# Shaping a nanobody against a DUF2188 protein

The target is a DUF2188 domain-containing protein from Alphaproteobacteria.

Target sequence: MDGSPTKSRYYVVYDDGAWMIQCDGENSEPYMYRNDAFRDAVALAHLDGRNGRLADVIVQSEDDLFRPGWDSTRDSYPPPLVPEH

Starting nanobody, numbered sequentially along its chain: QVQLVESGGGLVQAGGSLRLSCAASGRTSRIKAMGWFRQAPGKEREIVGAISLRDGSTYYADSVRGRVTISRDYAQNTVYLQMNSLKPEDTAVYYCAALRQVLGRILIDAGFADYWGQGTQVTVSS

Backbone model:
């Protein structure tokens, strides 16, 4: 074992009729839309990055496969803004 | 919708104190956290501090830690920012914001605030 910082990984998943963010075995409150869960997951990962921790977001796609969505070492913050009404 | 209205700004001498209020109205049941931001001329809007409406936990930026306190009047949907030992560099427009809380963490980035007030000017004279 070593003392290296652990990487924070946030999963945006669809389960039991709702989208949610999973991290370290904990689930967020449910989201109606994937993009809202994704934006919040990126915000959490970015905050970890400001604190010197590696972080990324993995997103469940329409085909149920998980794909990289955002990574603190390669992607810009903030993510693109989507207008709300 | 949600309206946020700040009050309590004004002119104060350095070393003085000021209490700002933020009253929330409208469809407020979904607001999980409230925060205070400030913007000095020529600078970007920055977090001052925040409070969770779910569990009462607070966050304070390092630049104000020890000099400010955020509190809540649950019965009136109002959040307060008490500022003490004010300095000329605290001069700014102060904004209240509705913030999200996810996995127990308040999202303190201004880019993810759901609603903003119109702001109240605080001016600290030397």
């Amino acid at each position: 074992m070593d003392g290296s910082p652990t990487k924070s990984r946030y999963y945006v998943v669809y389960d039991d009729g709702a989208w949610m963010i999973q991290c370290d075995g904990e689930n967020s409150e449910p989201y109606m839309y994937r993009n809202d869960a994704f934006r919040d997951a990126v915000a959490l990962a970015h905050l970890d990055g400001r604190n010197g921790r590696l972080a990324d977001v993995i997103v469940q796609s329409e085909d149920d496969l998980f794909r990289p969505g955002w990574d603190s070492t390669r992607d810009s913050y903030p993510p693109p803004l989507v207008p709300e009404h | 919708q949600v309206q946020l209205v700040e009050s309590g700004g004004g002119l104060v001498q350095a070393g003085g104190s000021l209490r700002l209020s933020c009253a929330a109205s409208g469809r407020t049941s979904r607001i999980k956290a409230m925060g205070w931001f400030r913007q000095a001329p020529g600078k970007e809007r920055e977090i001052v501090g925040a409070i969770s409406l779910r569990d009462g936990s607070t966050y304070y930026a390092d630049s104000v830690r020890g000099r400010v306190t955020i509190s809540r009047d649950y019965a009136q949907n109002t959040v307060y920012l008490q500022m003490n030992s004010l300095k000329p560099e605290d001069t700014a427009v102060y904004y209240c914001a509705a913030l999200r809380q996810v996995l127990g963490r308040i999202l303190i980035d201004a880019g993810f605030a759901d609603y903003w007030g119109q702001g109240t000017q605080v001016t600290v004279s030397s």

Every structure and every effect on binding described here is computed, not measured.

## 1. V102F

Q: What happens when V102, in the binder's CDR3 loop, becomes phenylalanine?

A: Predicted affinity falls sharply, so the starting design remains the current lead. V102 rests against D40 and L44 on a target helix, whereas the mutant cannot be placed reliably on the target. The ring is probably too large for this spot.

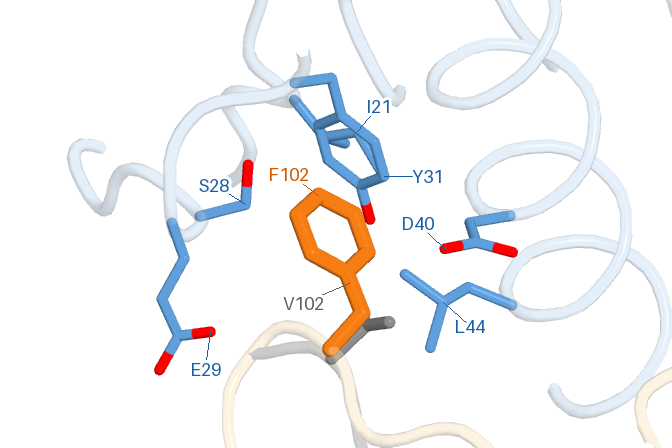
V102F overlaid on the earlier pose, with the old side chain gray, the new one orange, and target residues including D40 and L44 blue. Each close-up shows one of several predicted models, with close polar atoms joined by dashes; only those that persist from model to model count as bonds in the text.

## 2. G111Y

Q: What does tyrosine do in place of the binder's G111, also in CDR3?

A: Predicted affinity is about the same, and the replacement is not kept. Glycine makes no lasting target contact, and tyrosine only grazes target R39, apparently too lightly to matter.

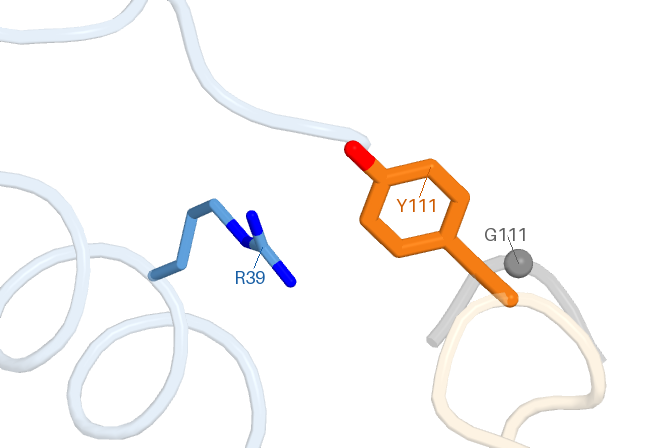
G111Y beside target R39.

## 3. G111D

Q: And if the binder's G111 becomes aspartate?

A: The modelled interface is essentially unchanged, so glycine stays. Like glycine, aspartate finds no regular partner on the target.

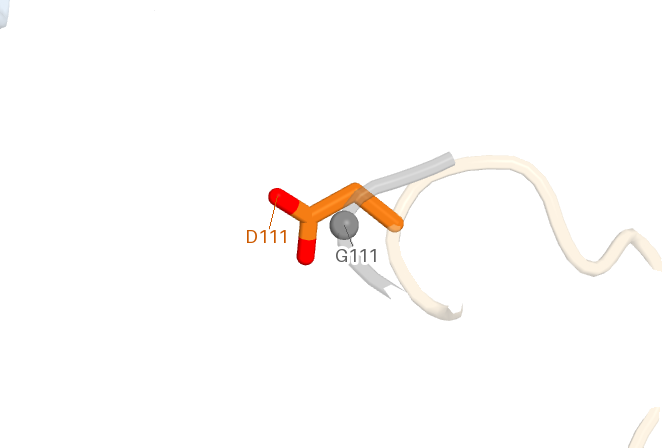
G111D, with no target residue near enough to draw.

## 4. V102K and L107Y

Q: How does the binder fare with both V102K and L107Y in CDR3?

A: It is predicted to bind far more weakly, and the pair is dropped. In the current lead, V102 touches target D40 and L44, while L107 lies against target A43 and L44. The mutant has no dependable binding position. Lysine might seem a match for D40, but both new side chains are larger and more polar, and either could spoil the fit around L44.

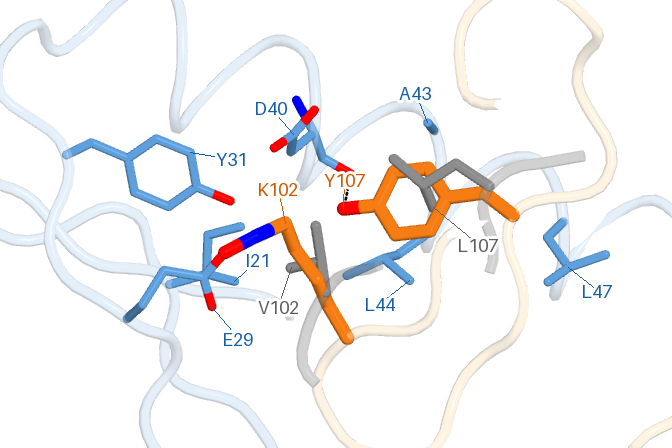
V102K and L107Y near target D40, A43 and L44.

## 5. R100Y

Q: What follows from exchanging the binder's CDR3 residue R100 for tyrosine?

A: The replacement is expected to hurt badly, and arginine stays. R100 forms a salt bridge with target D40, and with tyrosine no convincing complex emerges. A neutral ring cannot supply that charge pairing, which may explain the loss.

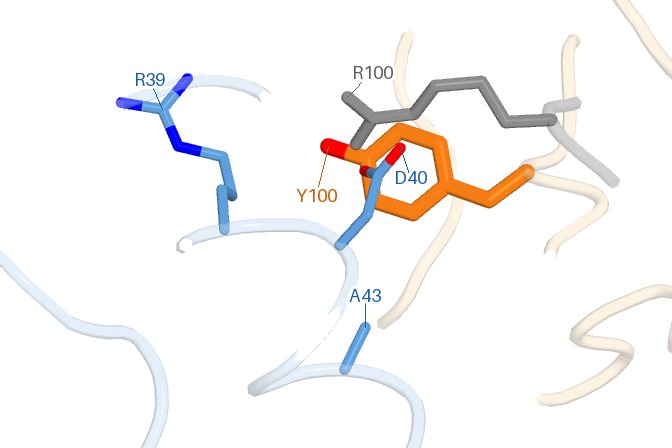
R100Y with target R39, D40 and A43.

## 6. A110E and F112D

Q: What comes of putting two acidic residues, A110E and F112D, into the binder's CDR3?

A: Predicted affinity rises sharply, and this mutant becomes the current lead. F112 lies against target R39, A43 and Y77, whereas D112 hydrogen-bonds to Y77. The binder's D109 also gains a hydrogen bond to target H46. Position 110 has no stable contact before or after. Negative charge may suit a surface bearing target R39 and R50, but neither replacement can be credited alone.

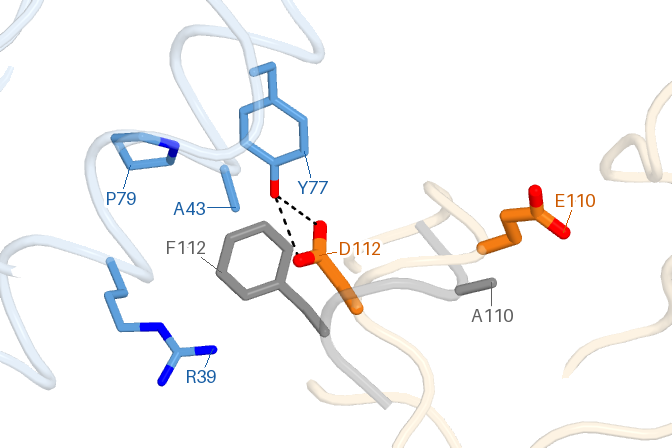
A110E and F112D with target R39, A43, Y77 and P79.

## 7. L107P and D112S

Q: How does the new lead respond to L107P together with D112S?

A: The modelled interface deteriorates greatly, and the pair is set aside. P107 touches target D40 and L44, giving up leucine's contact with A43, and position 112 switches its hydrogen bond from target Y77 to D40. Among other shifts, binder Y59 and D62 reach target R50, while binder K32 loses its salt bridge to target E29 and binder L103 leaves target L44. Proline's constrained backbone may reshape the loop, though this mutant cannot separate the two replacements.

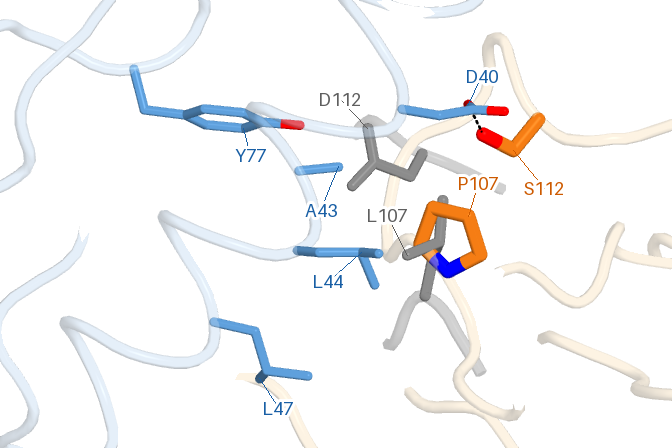
L107P and D112S among target D40, A43, L44 and Y77.

## 8. V102M

Q: What does flexible, nonpolar methionine do in place of the binder's V102?

A: The mutant is predicted to bind much more weakly, so valine stays. Its packing against target D40 and L44 gives way to an uncertain placement of the whole binder. Together with the phenylalanine result, this suggests that a side chain here must be compact as well as hydrophobic.

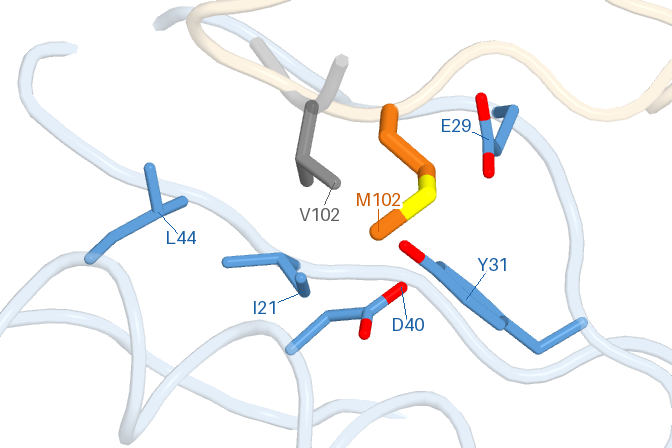
V102M near target I21, Y31, D40 and L44.

## 9. L107Y and D109R

Q: What is the effect of combining L107Y and D109R in the binder's CDR3?

A: Predicted affinity falls steeply, and neither is kept. In the current lead, L107 sits on target A43 and L44, while D109 hydrogen-bonds to target H46, forms a salt bridge with R50 and touches Y77. The mutant yields no trustworthy arrangement. Added bulk, reversed charge or both could be responsible.

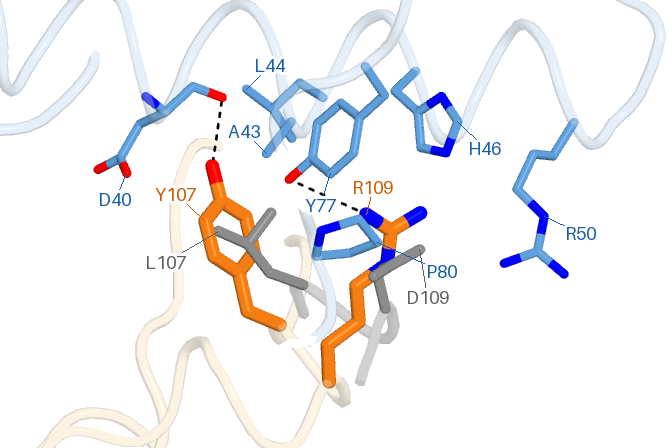
L107Y and D109R with target A43, L44, H46, R50 and Y77.

## 10. G111Y

Q: What does G111Y do now that the binder carries E110 and D112?

A: The modelled interface improves, and Y111 joins the current lead. Where glycine has no lasting contact, the ring now rests on target P78, a common pairing for aromatics and proline. The same replacement is neutral in mutant 2, so the neighbouring changes probably alter what it can reach.

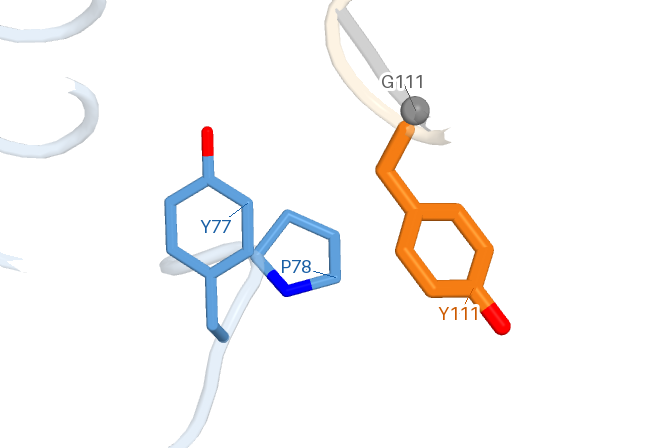
G111Y beside target Y77 and P78.

## 11. D109R

Q: How does the binder fare with D109R alone?

A: This replacement is expected to hurt severely, so aspartate stays. D109 engages target H46, R50 and Y77, but the arginine mutant has no well-defined position on the target. A long, positive side chain may crowd this site and be repelled by R50.

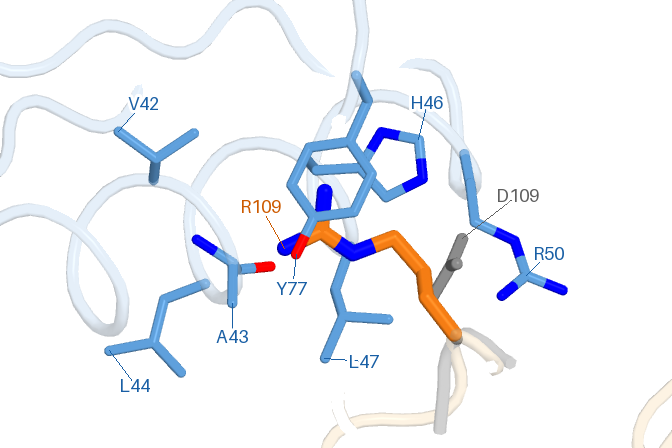
D109R overlaid on the earlier pose, near target H46, R50 and Y77.

## 12. L103V and R105W

Q: What happens when the binder's CDR3 takes both L103V and R105W?

A: Predicted affinity falls a long way, and the current lead stands. L103 nestles among target Y10, E26, N27, S28 and L44. R105 hydrogen-bonds to target Y10, lies along L44 and forms a salt bridge with D48. How the mutant would dock is unclear. Valine has less reach and tryptophan lacks the charge, so either may contribute.

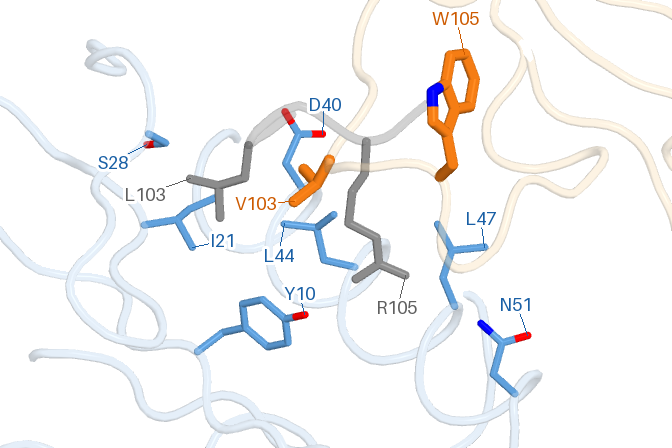
L103V and R105W overlaid on the earlier pose, near target Y10, S28 and L44.

## 13. D112S

Q: What does the binder's D112S do by itself?

A: The mutant is predicted to bind more tightly and becomes the current lead. Serine keeps the hydrogen bond to target Y77, so that bond needs no charge. Binder L107 gains contact with target D40, and binder D109 trades its links to target H46 and R50 for a hydrogen bond to Y77. These exchanges do not clearly explain the gain, but the result casts suspicion on proline in mutant 7.

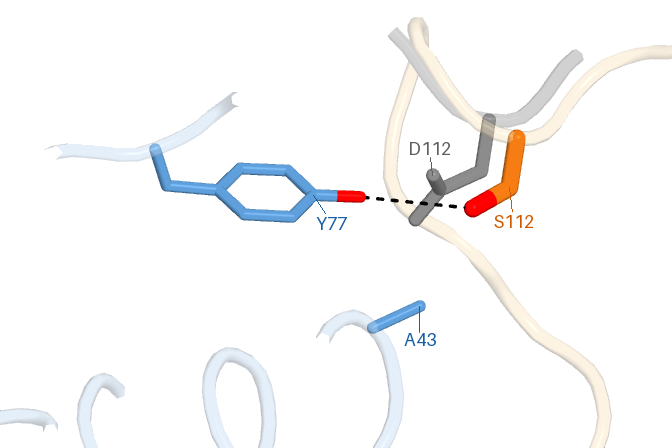
D112S with target A43 and Y77.

## 14. L107V

Q: What if the binder's L107 is shortened to valine?

A: The modelled interface deteriorates markedly, and leucine stays. L107 spans target D40, A43 and L44, while valine reaches only D40. Elsewhere, binder R54, R100 and V102 lose contacts with target E29, R39 and D40, respectively. New links from binder Y59 to target L47 and binder E110 to target R50 do not compensate. Leucine's length seems to help seat the loop on the helix.

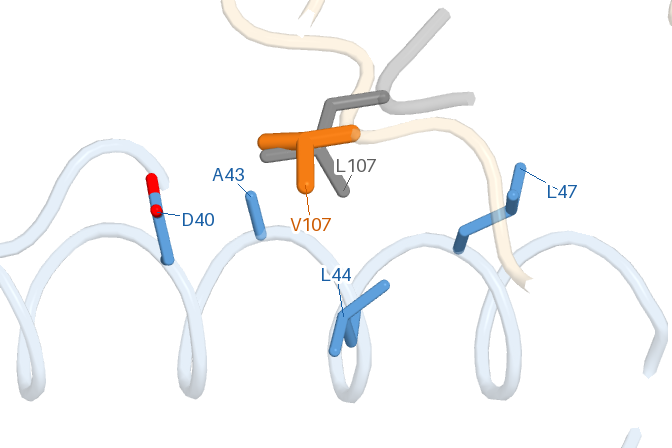
L107V against target D40, A43, L44 and L47.

## 15. R100Y and R105H

Q: What results from replacing two binder arginines, as R100Y and R105H?

A: The mutant is predicted to bind far more weakly, so both arginines remain. R100 and R105 form salt bridges with target D40 and D48, respectively, and no reliable complex is found without them. Tyrosine and a mostly neutral histidine probably cannot stand in. R100Y is already damaging alone, so the share of R105H is unknown.

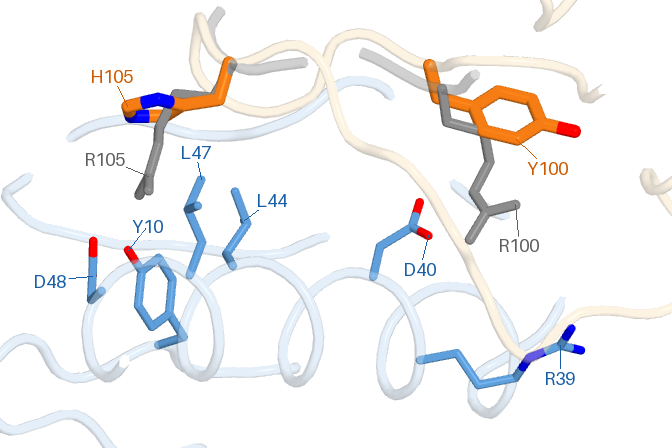
R100Y and R105H with target Y10, R39, D40 and D48.

## 16. Y111N and S112M

Q: How do Y111N and S112M together affect the binder?

A: Predicted affinity falls heavily, and the pair is not kept. Y111 rests on target Y77 and P78, which asparagine merely brushes. M112 lies against target R39, D40 and A43 instead of making serine's hydrogen bond to Y77, and binder R100 loses its packing against target R39. A looser hold around Y77 is a plausible cause, with either replacement involved.

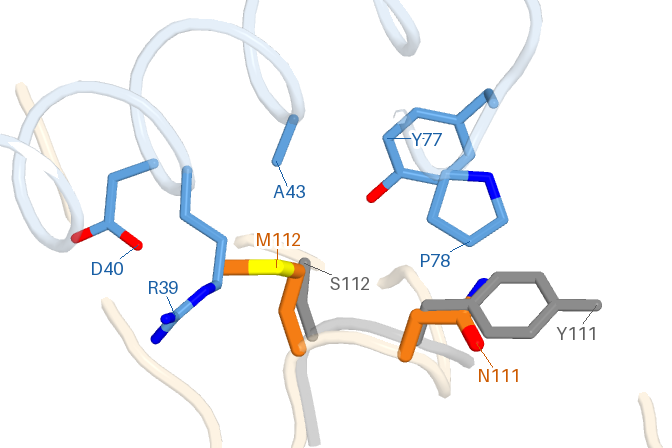
Y111N and S112M with target R39, D40, A43, Y77 and P78.

## What this target wants from a binder

The best design is mutant 13, which carries A110E, G111Y and F112S and is predicted to bind far more tightly than the starting nanobody, with a confidently modelled interface.

Final sequence: QVQLVESGGGLVQAGGSLRLSCAASGRTSRIKAMGWFRQAPGKEREIVGAISLRDGSTYYADSVRGRVTISRDYAQNTVYLQMNSLKPEDTAVYYCAALRQVLGRILIDEYSADYWGQGTQVTVSS

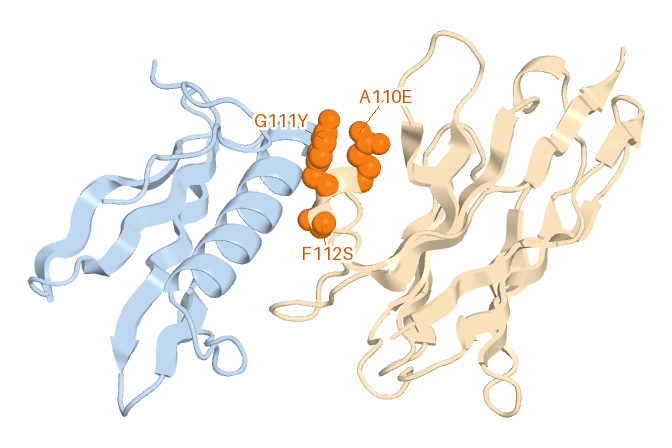
The final complex, with the target pale blue, the binder pale orange and side chains that differ from the start as orange spheres.

The predictions favor a CDR3 that fits closely against the target helix bearing D40, A43 and L44. Its nonpolar core is a compact valine at binder position 102 and leucines at 103 and 107. Around it, binder R100 and R105 pair with target D40 and D48, while K32 in CDR1 and R54 in CDR2 pair with target E29. The case for L103 and R105 rests on contacts and combined replacements, and that for K32 and R54 on contacts alone.

Near target Y77 and P78, the predictions favor aspartate at binder position 109, tyrosine at 111 and a small hydrogen-bonding residue at 112, with serine ahead of aspartate. The separate value of E110 is untested.

They disfavor larger side chains at 102, shortening L107, removing the positive charge at 100 and placing arginine at 109. Proline or tyrosine at 107 and bulky nonpolar residues at 112 also look unpromising, though that evidence comes only from paired replacements.